Designing a nanobody against a DUF4276 family protein

The target is a DUF4276 family protein from Thiodictyon, possibly one domain of it: MSRQVRAVVLCEDRAHWHFARAFLVACGWNERQLASGIAPTAKGAAEQWVRDTFPGELRTYRRKASERICLIVIIDGDRQGVETRIKALEAANQRQPTEHVAIFVPCRNIETWVGYLSGLPVDETTAYNQLKKGHSRAKPAVVLADHCTQHRPLADAPPSLIAACTEWALRLADLR

The starting nanobody binder, numbered sequentially along its chain, is: EVQLVESGGGLVQAGGSLRLSCVASGITLSSRVMAWYRQPPGNERDWVATIAGIYTQYADSVKGRFTVSRDNAKNTLYLQMNSLEPEDTATYYCWDRRSDIWGQGTLVTVSS

All structures and binding effects here, however plausible, are computed rather than measured.

Q: The starting design is our first reference, and its Gly53, in CDR2, only grazes the target's His151. I hope you don't mind my asking, but does G53D loosen the binder's predicted hold?

A: No, the modelled hold is about the same. Asp53 packs against target His151 and hydrogen-bonds to it, and binder Ala52 gains contact with target Leu170. The new bond may merely repay the cost of taking aspartate out of water. The reference stays.

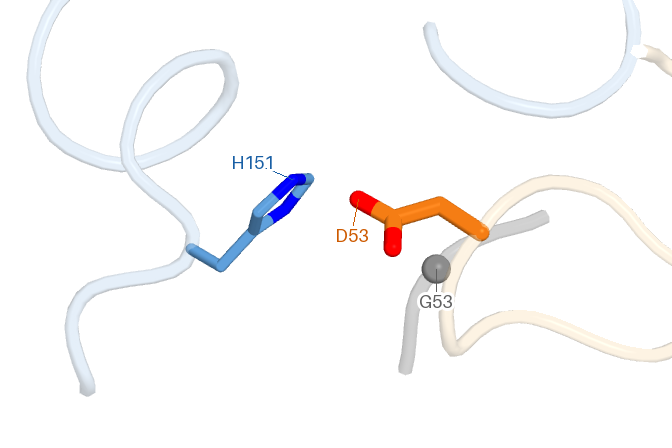
G53D beside target His151, with the old residue in gray, the new side chain in orange and target residues in blue. The close-ups each come from a single predicted structure, whose polar contacts are dashed; some don't hold up in repeat predictions, and the text doesn't count them.

Q: The binder's Val33, in CDR1, rests on target Asp174, and its Arg98, in CDR3, lies near the like-charged target Arg176. So if I introduce V33L and R98K, does predicted binding go down?

A: No, it holds steady, and neither is kept. Leu33 packs on target Leu170 instead, Lys98 has no lasting contact, and binder Ala52 loses target Ala169. Small gains and losses may cancel.

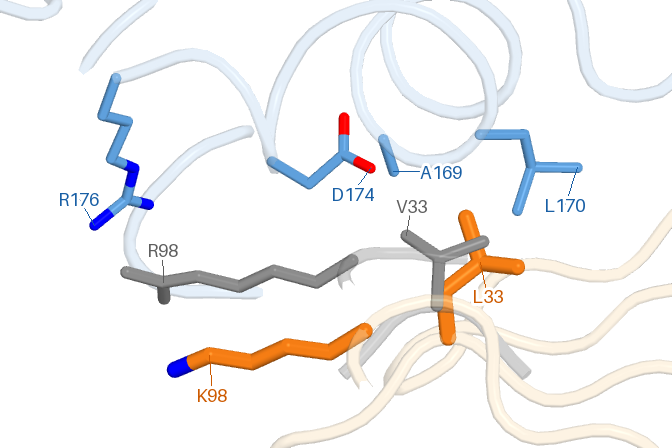
V33L and R98K with target Ala169, Leu170, Asp174 and Arg176.

Q: Binder Ala52 packs on target Ala169. Binder Arg97, in CDR3, forms a salt bridge with the target's Asp174, hydrogen-bonds to its Leu170 backbone and leans on its Arg171. Weaker or stronger in the model: the binder with A52V and R97Y?

A: Much weaker, with no reliable predicted pose, so both are dropped. Tyrosine cannot supply the charge for the salt bridge, and valine may crowd a snug spot, but this step cannot separate the two.

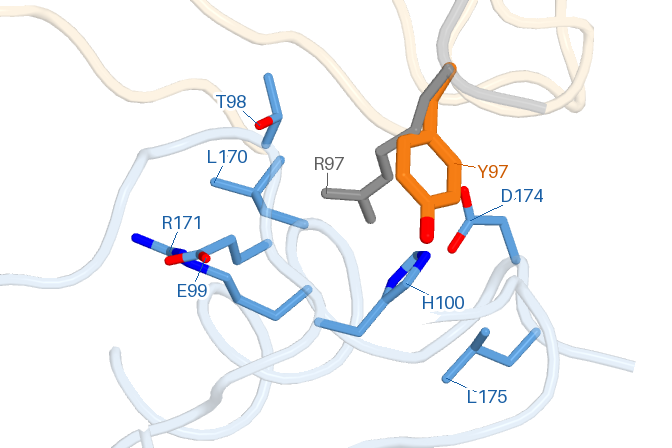
R97Y overlaid on the reference pose, near target Leu170, Arg171 and Asp174.

Q: In the binder's CDR2, Ile51 brushes target Leu170 and Gln57 packs on it, while binder Arg98 sits near target Arg176. May I ask whether I51L, Q57I and R98E reduce the predicted hold?

A: Yes, the computed hold is greatly reduced, and the model cannot settle on a placement. Glutamate might have been expected to suit the nearby arginine, but any benefit is hidden and no single substitution can be blamed. The reference is unchanged.

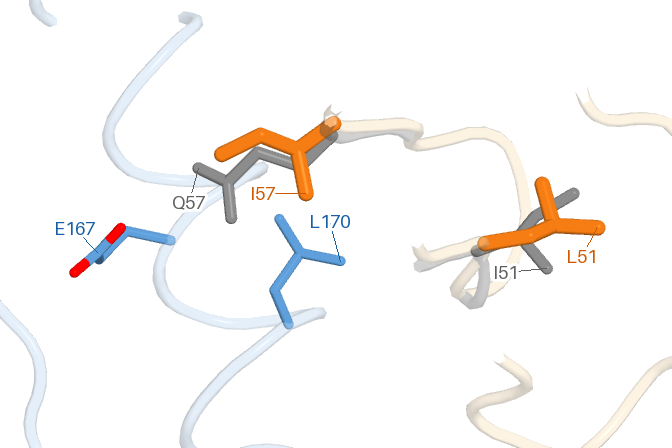
Q57I and I51L with target Glu167 and Leu170.

Q: Binder Met34, in CDR1, has no lasting target contact, while Tyr55, in CDR2, lies on the target's helical Cys165, Thr166 and Ala169. If I introduce M34I and Y55H, does predicted binding go down?

A: No, it goes up, and this becomes the reference. His55 keeps that packing, adds target Leu170 and hydrogen-bonds to target Thr166, while binder Ala52 also reaches Leu170. A compact ring with polar nitrogens seems to suit this helix face. Ile34 stays off the target, though it could contribute through the binder's fold.

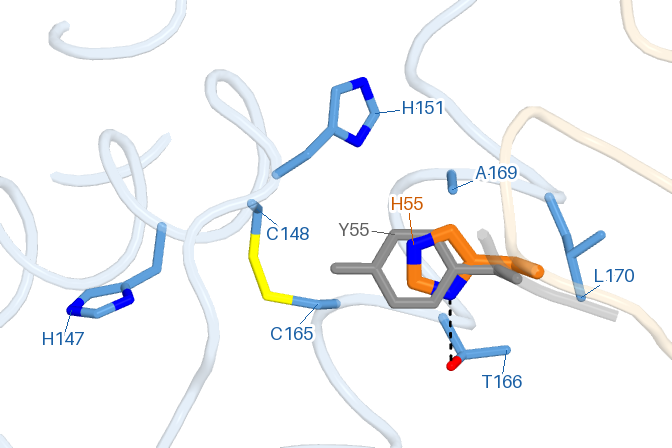
Y55H against target Cys165, Thr166, Ala169 and Leu170.

Q: Binder Val33 touches target Asp174, binder Ile51 skims target Leu170, and binder Arg98 now has no steady partner. Weaker or stronger, as predicted: the binder with V33L, I51L and R98M?

A: Far weaker, with no trustworthy pose, and all three are discarded. V33L was tolerated alongside R98K, whereas I51L has now appeared in two collapses. Position 51 usually faces a nanobody's core, so changing it might shift CDR2, but that is only a suspicion.

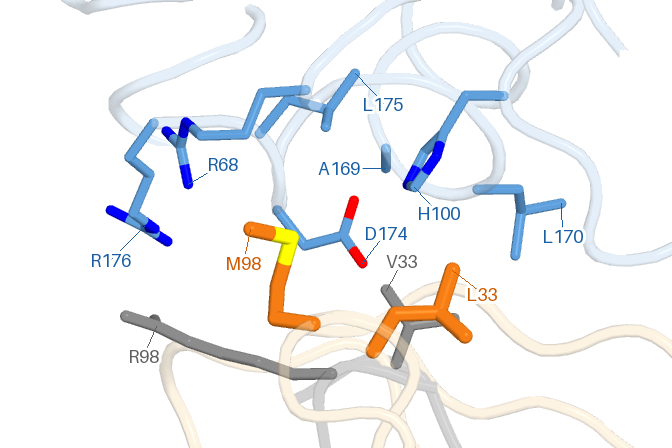
V33L and R98M near target Leu170, Asp174 and Arg176.

Q: Binder Ala35 and Ile51 lightly touch target Thr98 and Leu170 respectively, and binder Arg98 has no regular contact. Forgive my asking, but do A35K, I51V and R98W weaken the modelled hold?

A: Yes, severely: no dependable complex is predicted, so the reference stands. A long, charged lysine may not fit where alanine sat, although either of the other substitutions could be responsible.

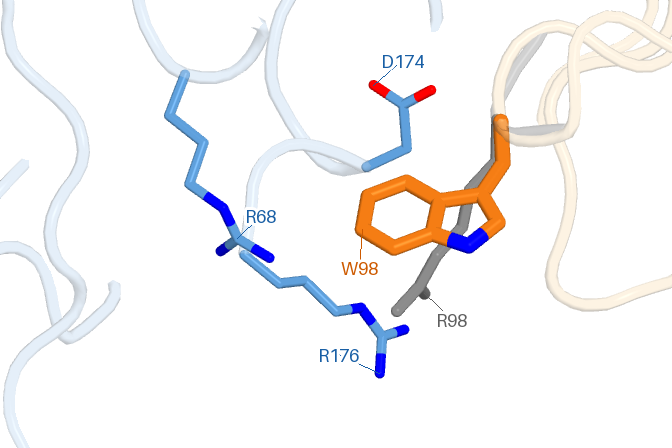
R98W overlaid on the reference pose, near target Arg68, Asp174 and Arg176.

Q: Binder Arg97 now hydrogen-bonds to the backbones of target Thr98 and Leu170, packs on target His100 and pairs with target Asp174. So if I introduce R97F alone, does predicted binding go down?

A: Yes, it drops sharply, the model finds no convincing pose, and arginine stays. Phenylalanine has neither charge nor side-chain hydrogen-bond donors, so it probably leaves the target's carboxylate and backbone oxygens without a partner.

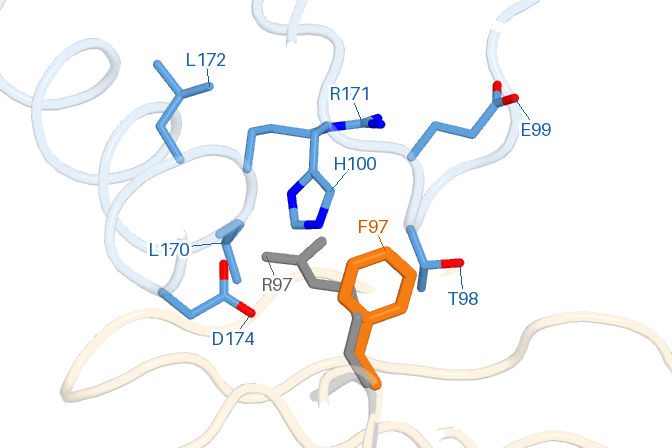
R97F overlaid on the reference pose, among target Thr98, His100, Leu170 and Asp174.

Q: Binder His55 covers the target's Cys165, Thr166, Ala169 and Leu170, with a hydrogen bond to Thr166. Weaker or stronger in prediction: the binder with H55I?

A: Weaker, so histidine is retained. Ile55 touches only target Leu170. A branched, nonpolar side chain cannot make the hydrogen bond, and it apparently covers the helix less well than the flat ring of histidine or tyrosine.

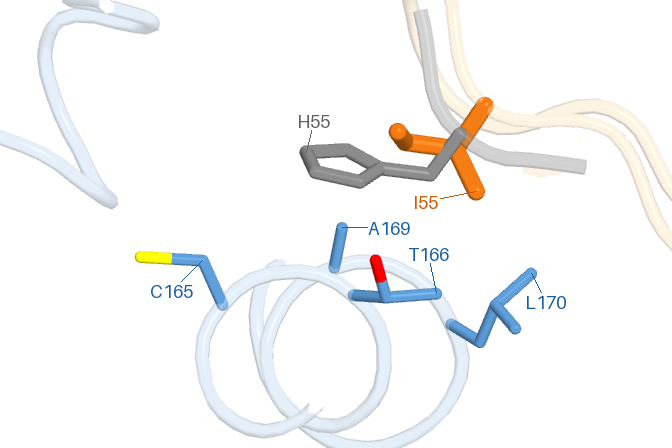
H55I beside target Cys165, Thr166, Ala169 and Leu170.

Q: In the binder's CDR2, Thr50 packs on target Leu170 and Ala52 on target Ala169 and Leu170; binder Arg98 has no steady contact. If I may ask, do T50V, A52R and R98K reduce the predicted hold?

A: Yes, the modelled hold is reduced, and none is kept. Val50 still meets target Leu170 and Lys98 stays free, but Arg52 only grazes the target's Ala169, Leu170 and Ala173. Binder Gln57 gains hydrogen bonds to target Glu167 and Arg171, which are not enough. Lost close packing at 52 is a plausible, unproven cause.

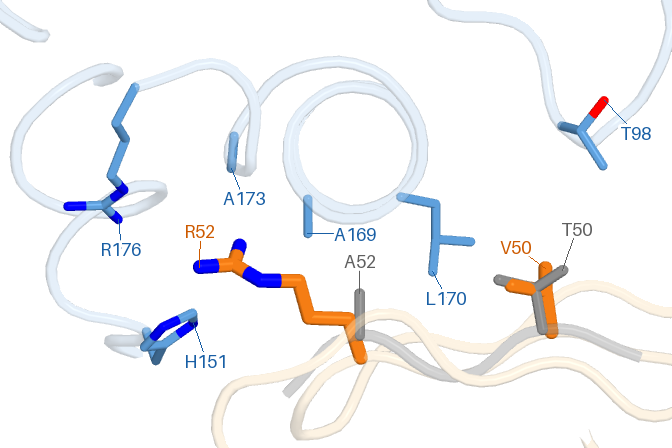
A52R and T50V near target Ala169, Leu170 and Ala173.

Q: Binder Thr50 packs only on target Leu170. If I introduce T50M, does computed binding go down?

A: No, it goes up, giving a new reference. Met50 keeps target Leu170 and extends to Pro97 and Thr98 in a target loop, while binder Gln57 gains a hydrogen bond to target Arg171. The long, flexible, nonpolar side chain probably fills space between helix and loop that threonine and valine cannot span.

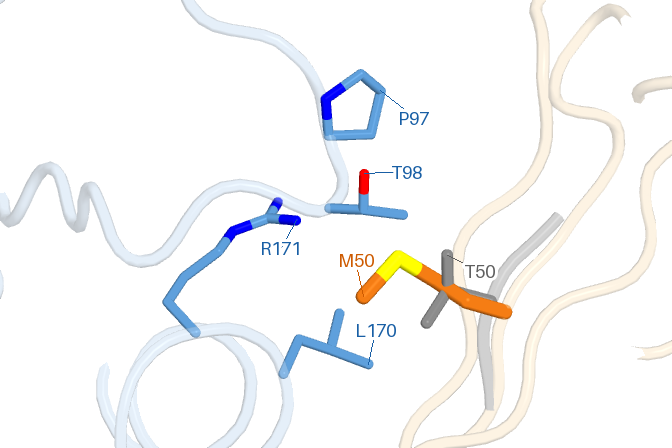
T50M with target Pro97, Thr98, Leu170 and Arg171.

Q: Binder Arg97 still links the target's Thr98 and Leu170 backbones, His100 and Asp174. Weaker or stronger, by the model: the binder with R97M?

A: Much weaker, with no credible predicted placement, and the substitution is dropped. Methionine is long and flexible like arginine but has no charged tip, suggesting that shape alone does not satisfy this polar site.

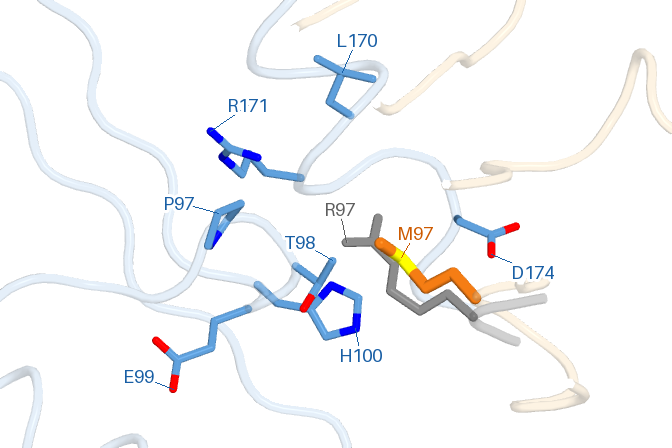
R97M near target Thr98, His100, Leu170 and Asp174.

Q: Binder Gln57 hydrogen-bonds to target Arg171, while binder Thr28, in CDR1, and Asp100, in CDR3, have no lasting contacts. I hope you don't mind my asking, but do T28D, Q57E and D100R loosen the predicted hold?

A: No, the computed hold becomes firmer, and all three enter the reference. Glu57 forms a salt bridge with target Arg171 and packs on target Leu170. Arg100 hydrogen-bonds to the backbone of target Ala65, and Asp28 remains out of contact. The charge pair and the added backbone bond are both reasonable explanations, but their shares are unknown.

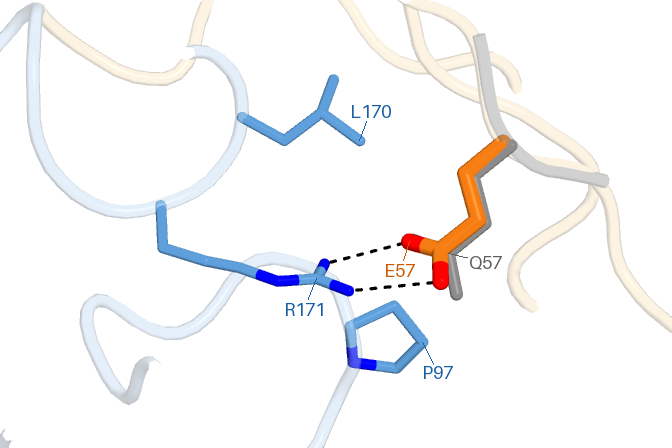
Q57E with target Pro97, Leu170 and Arg171.

Q: Binder Ile54, in CDR2, packed on target His151 and Pro153 at the start but no longer touches them steadily. So if I introduce I54M, does predicted binding go down?

A: No, it stays about level, and the reference keeps isoleucine. Met54 finds no lasting contact either, so the position probably contributes little in this pose.

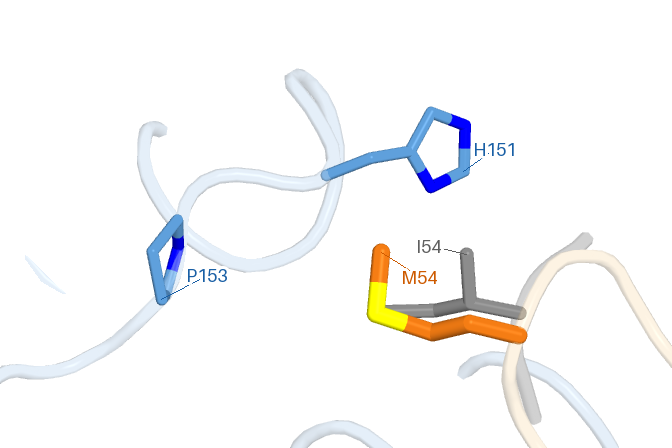
I54M near target His151 and Pro153.

Q: Binder Met50 spans target Pro97, Thr98 and Leu170; binder Trp95, in CDR3, rests on target Thr98; and binder Arg97 holds its backbone bonds and salt bridge to target Asp174. Weaker or stronger, as modelled: the binder with M50E, W95N and R97V?

A: Far weaker, and no pose is predicted with confidence. Two nonpolar packing groups turn polar while the positive charge disappears, and any of these could be costly. None is carried forward.

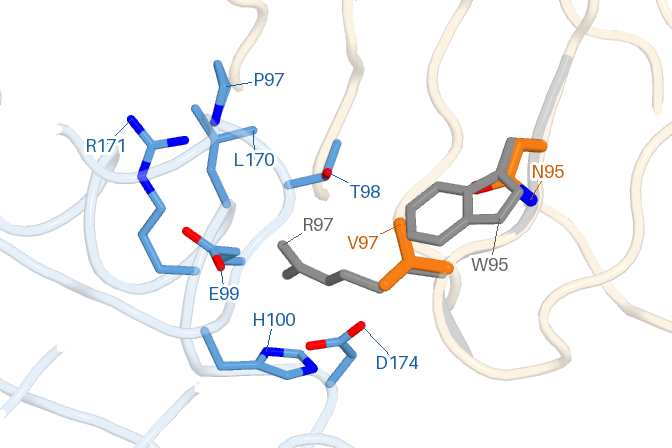
R97V and W95N overlaid on the reference pose, near target Thr98, His100 and Asp174.

Q: Binder Ser31, in CDR1, has no steady contact, while binder Arg97 engages the target's Thr98, His100, Leu170 and Asp174. Might I ask whether S31T and R97L reduce the predicted hold?

A: Yes, the modelled hold is reduced, though a pose survives. Leu97 keeps only the packing on target His100, and Thr31 brushes target Asp174. Neighbouring binder Arg98 takes over the salt bridge to Asp174, which may soften the loss, but the backbone bonds are not replaced. The reference stays.

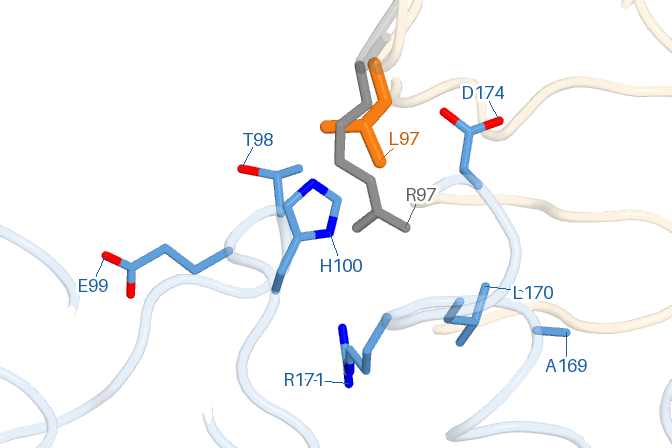
R97L among target Thr98, His100, Leu170 and Asp174.

Q: Take binder Arg97 again, with its bonds to the target's Thr98 and Leu170 backbones, packing on His100 and salt bridge to Asp174. If I introduce R97K, does predicted binding go down?

A: No, it holds steady. Lys97 preserves all those interactions and also packs on target Thr98 and Asp174, though binder Ala52 loses target Leu170. A long side chain ending in a positively charged donor seems to be what matters. With no gain, arginine remains.

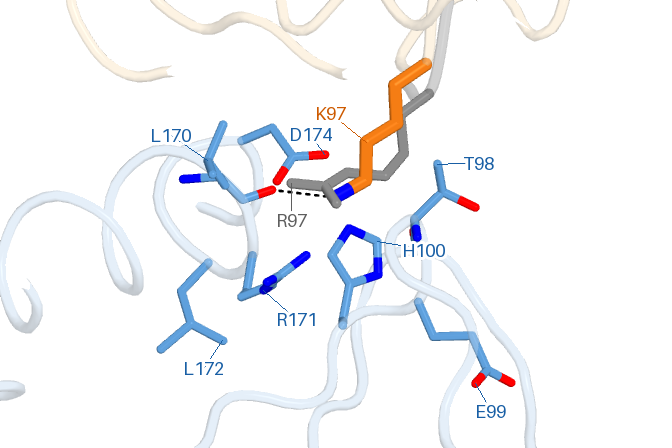
R97K among target Thr98, His100, Leu170 and Asp174.

Q: Binder Val33 sits on target Asp174, binder Met50 bridges target Pro97, Thr98 and Leu170, and binder Arg97 makes its usual contacts around target Asp174. Weaker or stronger in the model: the binder with V33W, M50V and R97K?

A: Weaker, so none is adopted. Trp33 packs on target Pro97, Thr98 and Leu170 and bonds to the Leu170 backbone, while Val50 retains only Leu170. Lys97 keeps the salt bridge and the bond to target Thr98, and gains one to target His100, but loses its Leu170 bond. Binder Tyr37 loses its hydrogen bond and packing with target Thr98, and binder Ala52 loses target Ala169. R97K alone was neutral, so the likely trouble is the shortened position 50, the bulky tryptophan displacing neighbours, or both.

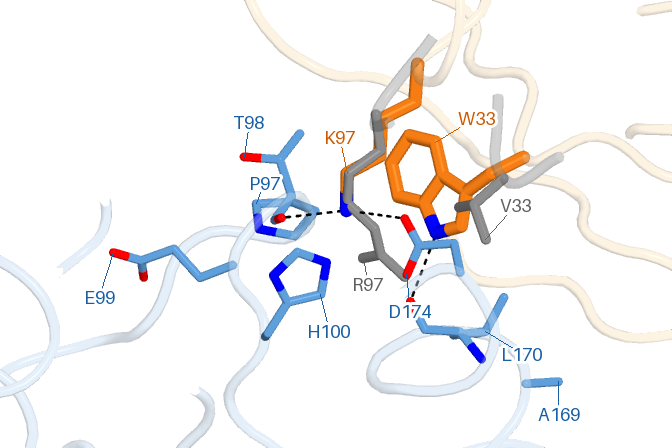
R97K and V33W with target Pro97, Thr98, His100, Leu170 and Asp174.

The best design overall carries T28D, M34I, T50M, Y55H, Q57E and D100R. It is predicted to bind far better than the start, with a confidently modelled interface. Its sequence is: EVQLVESGGGLVQAGGSLRLSCVASGIDLSSRVIAWYRQPPGNERDWVAMIAGIHTEYADSVKGRFTVSRDNAKNTLYLQMNSLEPEDTATYYCWDRRSRIWGQGTLVTVSS

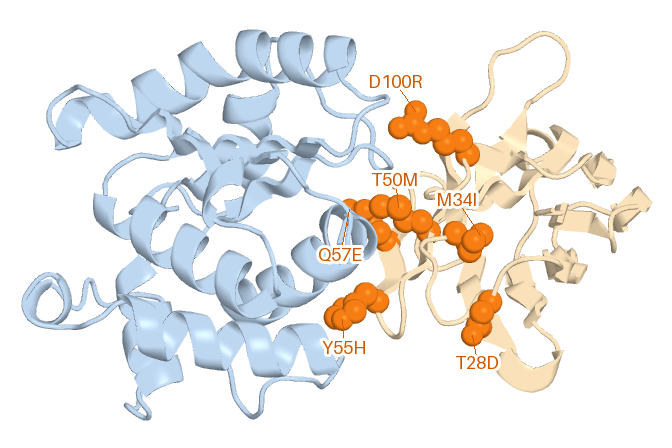
The final complex, with the target in pale blue, the binder in pale orange and side chains that differ from the start as orange spheres.

The predictions favor a binder that grips both the target's helical stretch from Cys165 to Asp174 and its loop from Pro97 to His100. The clearest preference is arginine or lysine at binder position 97, pairing with target Asp174 and donating hydrogen bonds to the target's Thr98 and Leu170 backbones.

Around target Leu170, they favor a long nonpolar methionine at binder position 50 to reach the loop, and a ring at 55, preferably histidine, to cover the helix and bond to target Thr166. Alanine at binder position 52 appears to fit, while binder Tyr37, Trp47 and Trp95 pack against the target loop. Binder Glu57 facing target Arg171 and binder Arg100 reaching target Ala65 are favored as part of a group, whereas the substitutions tried at binder positions 53 and 54 make little difference.

The predictions argue against an uncharged residue at binder position 97 or isoleucine at 55. Larger residues at 52, valine or glutamate at 50 and changes at 51 also warrant caution, although these fared poorly only in combination with other substitutions.